An arginine lies midway along one helix of the RNA polymerase sigma factor RpoE, with a phenylalanine one turn before it and two leucines one turn after. It offers a binder both a charged tip and a hydrocarbon stem.

The RpoE target sequence is MSGVEMAFDENNFLEAFKKGDEEAFKELMEAYKKTLINLVYSLISNYDEAEEIVQDVFVSFYIKRESFEGRSKIYTWLYRVSFNRAVDHIRKKEREKRYRLKEYRNAQMQEAHDNDSINKIIIAESLSKLEDDFRIPLMMAEYENYSYTEISEKLDLPVNTVRTRIFRARKKLLEIIKKMGVTL

The starting minibinder, 63 residues long, is MTQSEEFIQILENYLDKLLASDDEEEKDRLEKEQAEAARKMAKTAKNPIMKQVLKFSSKPHKR

A model of the two together, with the target as the first chain:
């Protein structure tokens, strides 16, 4: 029983989900919600905001369920959207901080928050410039603590491909950060 | 040599060894060695971005 994944069961699950089956949707959320919250939290360092972002992603997916193509992995789509919204959240927080500093001229707050905010922005921007093929397995390994075998299964890639992509992703990330003008 | 250049060399060296190996236990050892090298470099890193990237790479991974 445990070693059998029926194509029909997967198709029935996906078809039920596209028709708005709430039990199928609950199963999807149970499978991926914690993983995606960990991803977003790792980027924004705020659990309540991370949970809110991920909840909005699931709501968006549910609303648009009929238009989902079914050719990319659902997990990959959810991961990509969650990442993009986390980056947008970081960008919004930086704009709000800059506006507030401009209004109040708070040098002490600027010193404390500029270093942390700048570092978060640089990391988020560099990750967003990394191709999905490298970014997603890297983040699954480092933020989600997935084993390479788990990543291999979720992304449908050979384990050695996952391994080499992660090593190359680390190199590519450093090259991107350097091109952004950061001295390392 | 900058820390980023040093770490890129380390990553390339370990990748070459991983690609040459057919032994999963050897691959696990190589990954643990790379993680330890990153961890050591992170302790001496002055640049906060470089330190974060090194810490990002310093956890051993299970198969």
């Amino acid at each position: 029983m445990s070693g059998v994944e029926m194509a029909f069961d997967e198709n029935n699950f996906l078809e039920a989900f596209k028709k708005g089956d709430e039990e199928a949707f609950k199963e999807l959320m149970e499978a991926y919600k914690k993983t995606l919250i960990n991803l977003v939290y790792s980027l924004i360092s705020n659990y309540d905001e991370a949970e809110e972002i991920v909840q909005d992603v699931f709501v968006s997916f549910y609303i648009k369920r009929e238009s989902f193509e079914g050719r990319s992995k659902i997990y990959t789509w959810l991961y990509r959207v969650s990442f993009n919204r986390a980056v947008d959240h970081i960008r919004k927080k930086e704009r709000e901080k800059r506006y507030r500093l401009k209004e109040y001229r708070n040098a002490q707050m600027q010193e404390a928050h500029d270093n942390d905010s700048i570092n978060k922005i640089i990391i988020a921007e560099s990750l967003s410039k990394l191709e999905d093929d490298f970014r997603i397995p890297l983040m699954m390994a480092e933020y989600e603590n997935y084993s390479y075998t788990e990543i291999s299964e979720k992304l449908d890639l050979p384990v050695n491909t996952v391994r080499t992509r992660i090593f190359r992703a680390r190199k590519k990330l450093l090259e991107i950060i350097k091109k952004m003008g950061v001295t390392l | 040599m900058t820390q980023s250049e040093e770490f890129i060399q380390i990553l390339e060296n370990y990748l070459d060894k991983l690609l040459a190996s057919d032994d999963e236990e050897e691959k696990d050892r190589l990954e643990k060695e790379q993680a330890e090298a990153a961890r050591k470099m992170a302790k001496t890193a002055k640049n906060p971005i470089m330190k974060q990237v090194l810490k990002f790479s310093s956890k051993p991974h299970k198969r």

That arginine is Arg170; throughout, residues numbered above 100 are the target's and the rest are the binder's. Binder helix 1 initially lies along Phe167, Lys171 and Leu174, helix 2 meets Arg163 and Arg170, and helix 3 runs from Ile122 to Tyr143 and Arg170. Every statement about binding here comes from a prediction, and the structures too are computed rather than measured.

What happens when we combine Leu18→Trp/Gln34→Ile/His61→Ala? The design is predicted to bind more weakly. Trp18, on helix 1, keeps Phe167 and reaches Asn160 and Arg163, but hydrogen bonds disappear between position 34 and Arg170, position 61 and Glu142, and Lys27 and Asn160. The added packing may not repay those polar losses. The starting design remains the reference, the best so far and the basis for the next mutation.

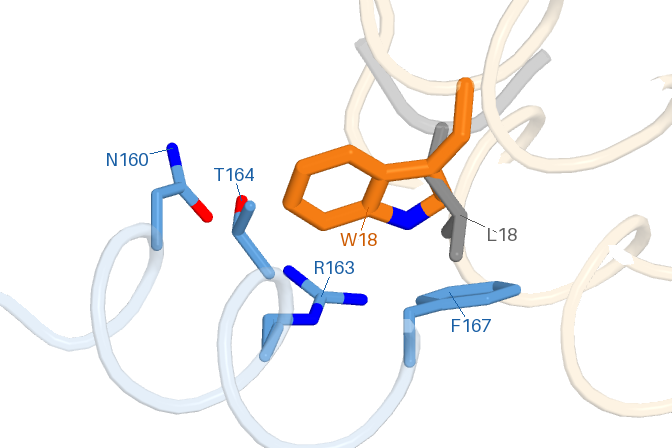
Leu18→Trp is shown with the old side chain in gray, the new in orange, and target residues Asn160, Arg163, Thr164 and Phe167 in blue. Dashes in these pictures mark polar contacts in a single prediction; the description keeps to bonds found in a majority of the models.

How does Met50→Tyr, on helix 3, fare? Computed binding goes down. Tyrosine touches Leu174 and Leu184 as methionine does, but neighboring Ile49 loses Leu184. A rigid ring may fit this hydrophobic patch less well than a flexible chain.

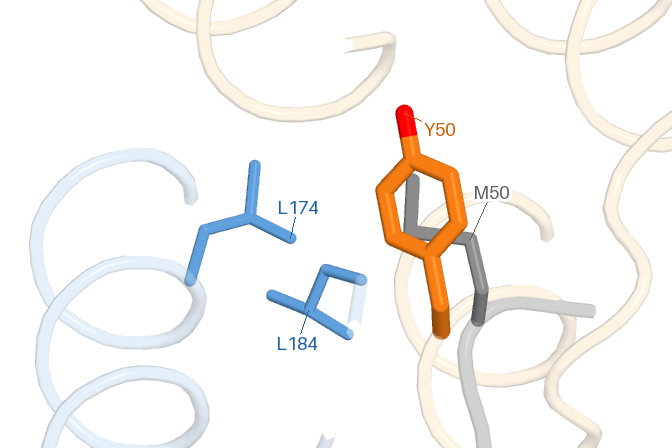
Met50→Tyr appears beside target Leu174 and Leu184.

What about Leu15→Phe, on helix 1? Computed binding is about the same, so leucine stays. The ring keeps Thr164 and adds Phe167, while Phe7 loses Leu174 and Leu11 loses Lys171. Gains and losses along the helix seem to cancel.

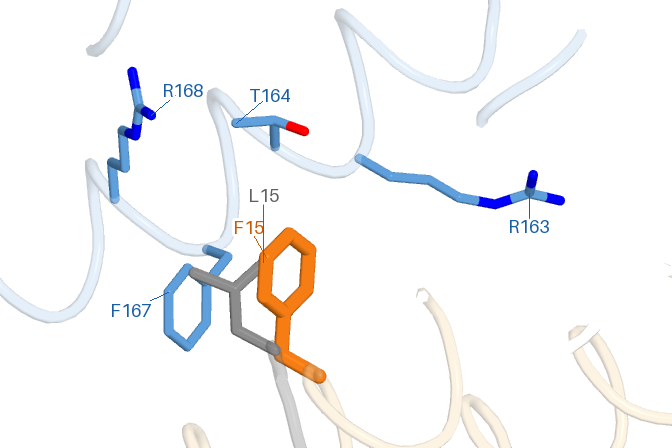
Leu15→Phe is drawn with target Arg163, Thr164, Phe167 and Arg168.

Where does Ser4→Ala/Gln34→Met/Ile49→Val take us? Predicted binding hardly moves, and the reference stands. Ala4 still touches Leu184, and the smaller Val49 keeps isoleucine's partners, including Ile122 and Ile177. Met34 stays against Phe167 but gives up the hydrogen bond to Arg170, a loss this combination apparently tolerates.

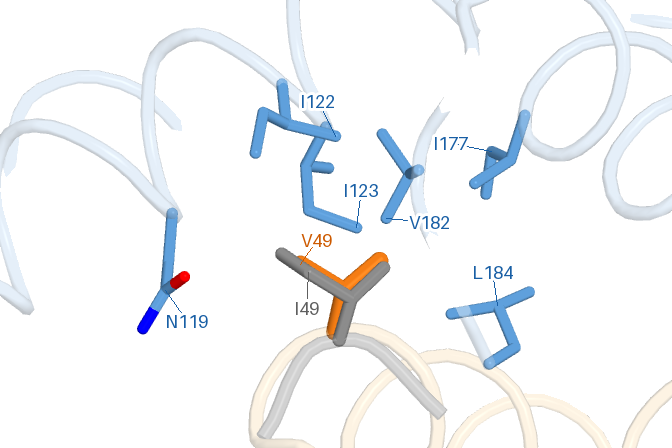
Ile49→Val is shown among target Asn119, Ile122, Ile177 and Leu184.

What would you expect from Glu12→Gly, on helix 1? Computed binding is essentially unchanged. Glutamate packs against Lys171 and forms a salt bridge with it, whereas glycine makes no lasting contact. The charge pair seems to contribute little, perhaps because water competes for both partners. The mutation is not kept.

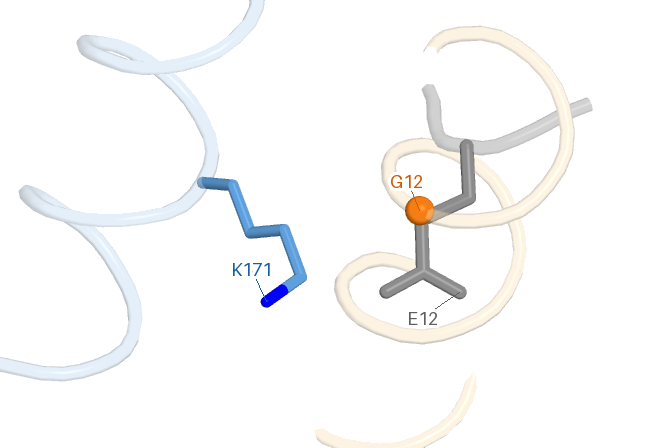
Glu12→Gly appears opposite target Lys171.

And Ser57→Met, on helix 3? This design is predicted to bind more tightly and becomes the reference. Serine's hydrogen bond to Arg170 goes, but methionine still lies against the arginine and extends to Leu174, plausibly covering more hydrophobic surface. Helix 1 adjusts too, with Leu11 reaching Leu174 and Glu12 pairing with Lys178.

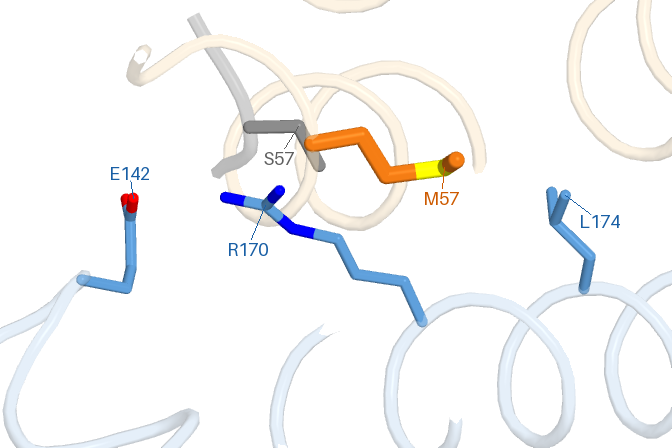
Ser57→Met is drawn with target Glu142, Arg170 and Leu174.

What follows from Met57→Phe/Lys59→Val? Computed binding goes down. Phe57 retains Arg170 and Leu174, but in the loop after helix 3, valine loses lysine's hydrogen bonds to Glu142, Asn145 and Arg170. The binder also shifts on the target. Either the bulky ring or the lost polar links could be responsible.

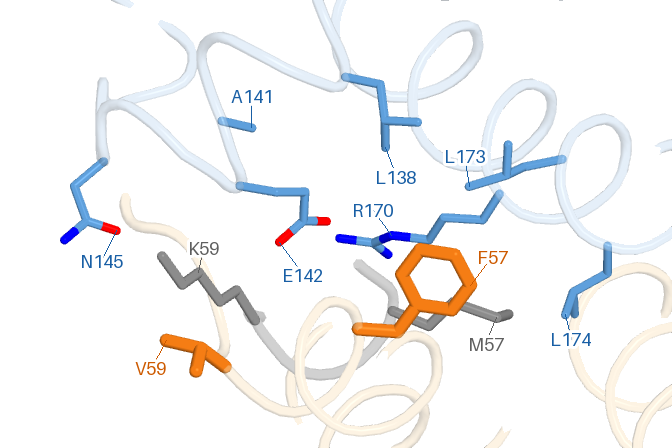
Met57→Phe/Lys59→Val is shown with target Glu142, Asn145, Arg170 and Leu174.

How does Phe56→Leu/Met57→Glu compare with the reference? It is predicted to bind more weakly. Phe56 nestles among Leu127, Leu138, Glu142, Tyr143 and Leu173, of which leucine reaches only Tyr143. Glu57 gains a salt bridge to Arg170, but leaves Leu174 and sits near the negative Glu142, and the binder moves. An underfilled pocket and charge repulsion are both plausible causes.

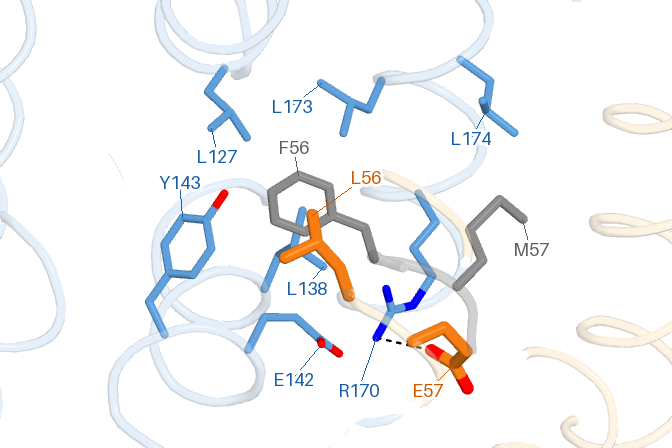
Phe56→Leu/Met57→Glu appears among target Leu127, Leu138, Glu142, Tyr143 and Arg170.

What does Glu12→Ile/Lys27→Ile/Ile49→Val do? Computed binding goes up, and all three mutations enter the reference. Ile12 trades the Lys178 salt bridge for packing against Lys171 and Leu174. Ile27, on helix 2, removes a positive charge beside Arg163 and adds Phe167, while Val49 adds Asn119. Together they may gain enough packing to outweigh the salt bridges that Asp28 and Glu31 lose with Arg163.

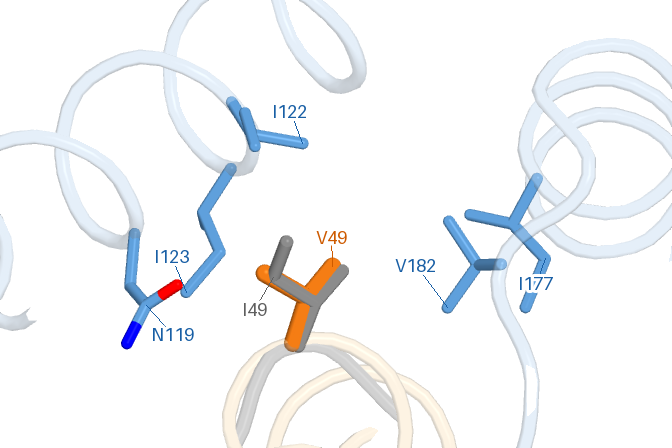
Ile49→Val is drawn with target Asn119, Ile122, Ile123 and Val182.

What is your guess for Phe7→Leu/Lys46→Trp/Pro48→His? The design is predicted to bind far more weakly. In the reference, Phe7 touches the target's terminal Leu184, Lys46 hydrogen-bonds to it backbone to backbone, and Pro48 starts helix 3 against Asn119. The variant cannot be placed reliably on the target, so its contacts cannot tell us why.

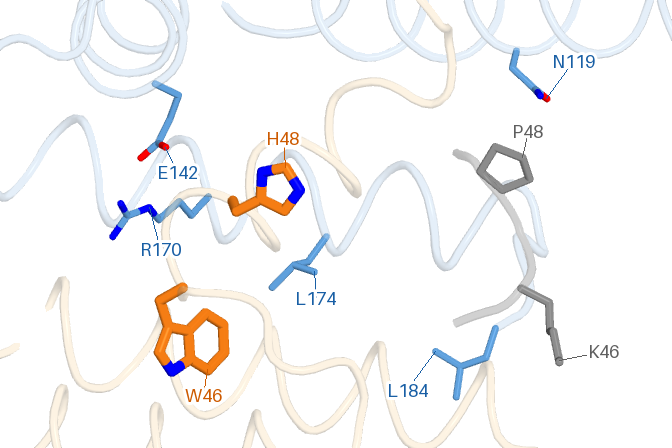
Lys46→Trp/Pro48→His is overlaid on the reference's pose, with target residues including Asn119 and Leu184.

How about Ile12→Ala/Asp16→Lys, both on helix 1? Computed binding goes down sharply, and the binder's position becomes uncertain. In the reference, Ile12 rests against Lys171 and Leu174, and Asp16 forms a salt bridge with Lys171. Trimming that packing while putting a positive charge near Lys171 could explain the drop, though neither mutation is tested alone.

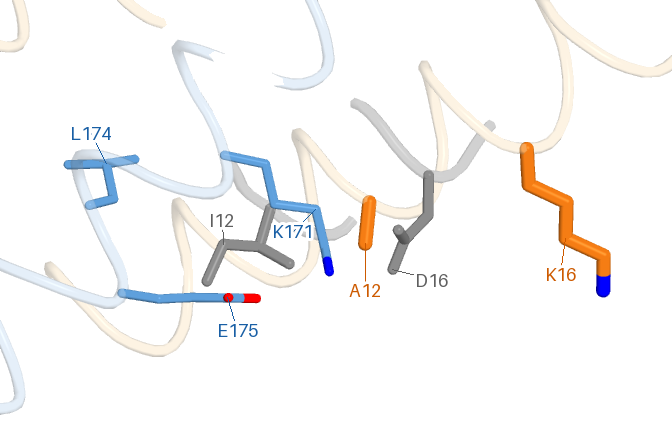
Ile12→Ala/Asp16→Lys is shown with target Lys171, Leu174 and Glu175.

What comes of Leu19→Glu/Ala45→Met/Met57→Glu? The prediction is weaker binding. New salt bridges link Glu19 to Arg168 and Lys171, and Glu57 to Arg170. However, position 19 loses Phe167, loop position 45 loses Leu184, and position 57 loses Leu174. Matching this helix's positive charges appears a poor substitute for covering its hydrophobic residues.

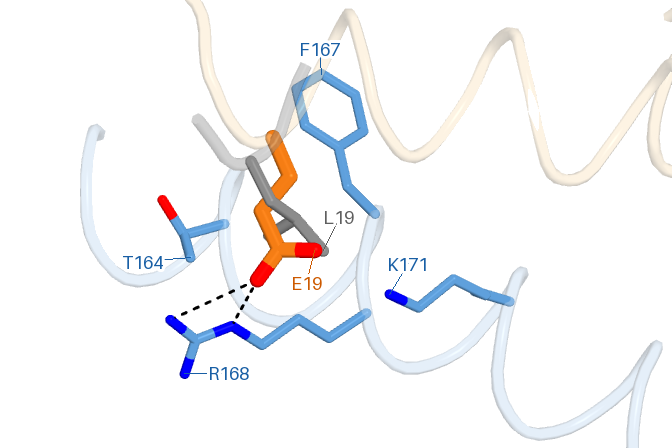
Leu19→Glu appears with target Thr164, Phe167, Arg168 and Lys171.

What if helix 3 carries Met50→Asn/Gln52→Leu? Computed binding goes down. Leu52 touches Ile123 just as glutamine does, but the short, polar Asn50 gives up methionine's contacts with Ile177, Val182, Thr183 and Leu184. Ser4 and Phe7 also lose Leu184. Position 50 is the likelier cause, though the pair does not isolate it.

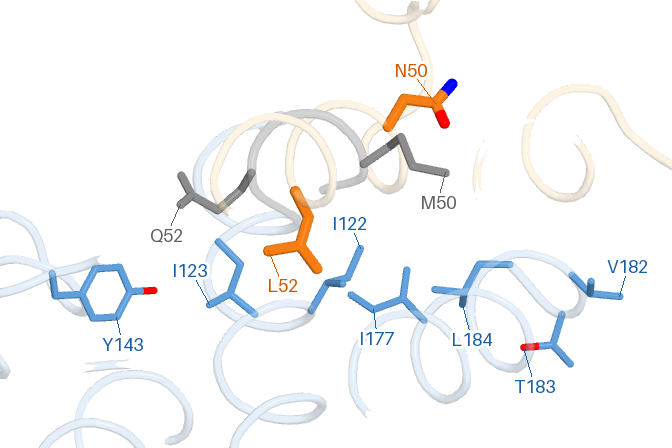
Met50→Asn/Gln52→Leu is drawn with target Ile123, Ile177, Val182 and Leu184.

How does the interface respond to Gln34→Met/His61→Trp? The design is predicted to bind more tightly and takes over as the reference. Gln34 only grazes Arg170 by this stage, whereas methionine packs against it. Trp61 loses histidine's contact with Tyr148 and finds no stable partner, but Pro60 gains Ala141, Met41 gains Leu184, and Gln52 hydrogen-bonds to Glu142. The benefit could come from Met34, these indirect adjustments, or both.

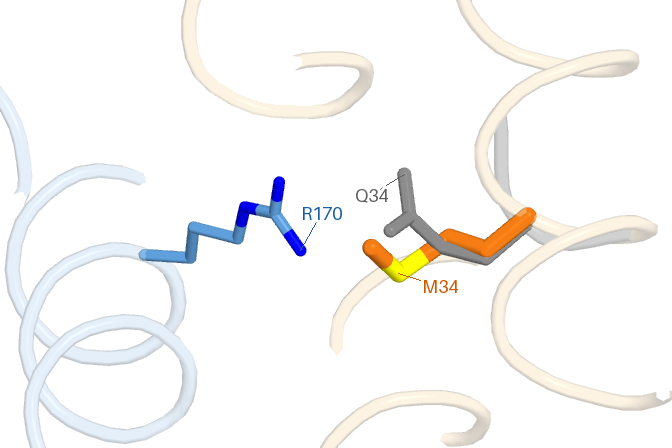
Gln34→Met is shown beside target Arg170.

Where does Glu31→Gly/Val53→Leu/Lys59→Gln leave us? Computed binding goes down. Glycine on helix 2 removes Glu31's hydrogen bond to Tyr148, packing against Phe167 and salt bridge to Arg170, while Gln59 lacks lysine's salt bridge to Glu142. Leu53 adds Leu174, but Ile8 and Met50 lose Ile177. The missing polar interactions probably contribute.

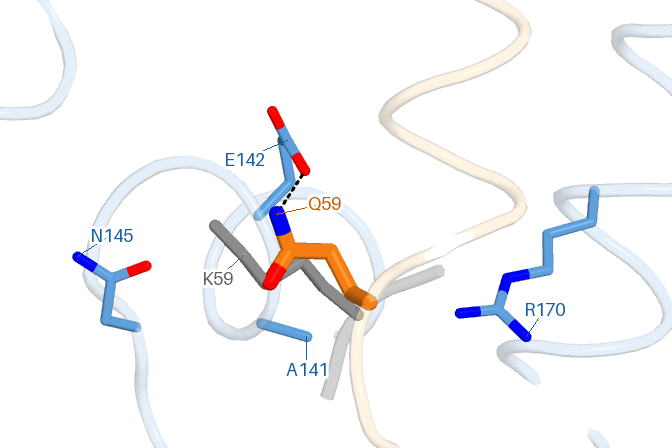
Lys59→Gln appears with target Ala141, Glu142, Asn145 and Arg170.

What does Ser4→Ala do on its own? Predicted binding stays about level, and serine is retained. Near the start of helix 1, alanine keeps Thr183 and replaces a hydrogen bond to the Leu184 backbone with packing, which suggests the hydroxyl is dispensable.

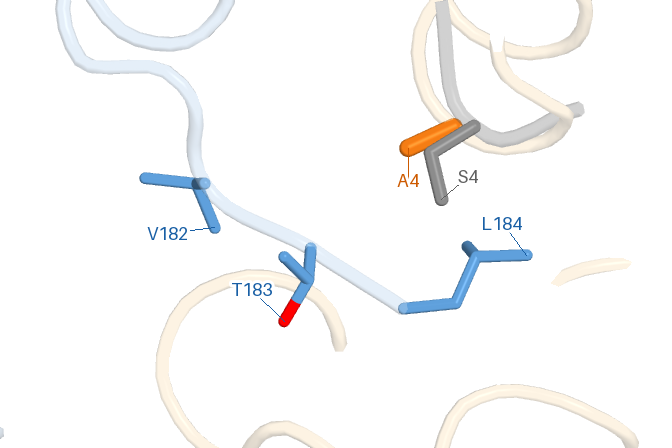
Ser4→Ala is drawn with target Val182, Thr183 and Leu184.

The best design overall carries Glu12→Ile/Lys27→Ile/Gln34→Met/Ile49→Val/Ser57→Met/His61→Trp. It is predicted to bind far more tightly than the start, with a confidently modelled interface.

Its sequence is MTQSEEFIQILINYLDKLLASDDEEEIDRLEKEMAEAARKMAKTAKNPVMKQVLKFMSKPWKR

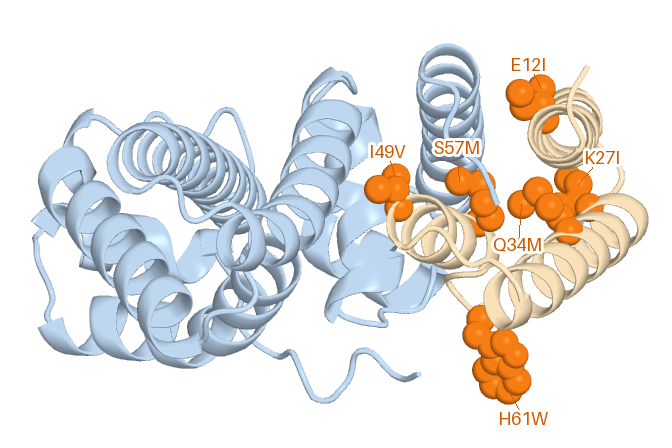
The whole final complex shows the target in pale blue and the binder in pale orange, with side chains that differ from the start as orange spheres.

So what does RpoE want from a binder? The predictions favor hydrophobic cover around Arg170. The clearest evidence is for flexible methionines at position 57, spanning Arg170 and Leu174, and at position 50, beside Ile177 and Leu184. Combined mutations also support phenylalanine at 56 in the pocket by Leu138 and Tyr143, aliphatic side chains at 12, 19 and 27 against Leu174 or Phe167, and perhaps methionine at 34. The charges that appear worth keeping are Asp16 facing Lys171, Glu31 facing Arg170 and Lys59 facing Glu142, while positions 4 and 15 tolerate the substitutions tried.

The predictions disfavor tyrosine at 50, along with designs that put asparagine there, shrink Phe56, exchange hydrophobic packing at 19 or 57 for salt bridges, trim Ile12 while reversing the charge at 16, or replace Phe7, Lys46 and Pro48 together.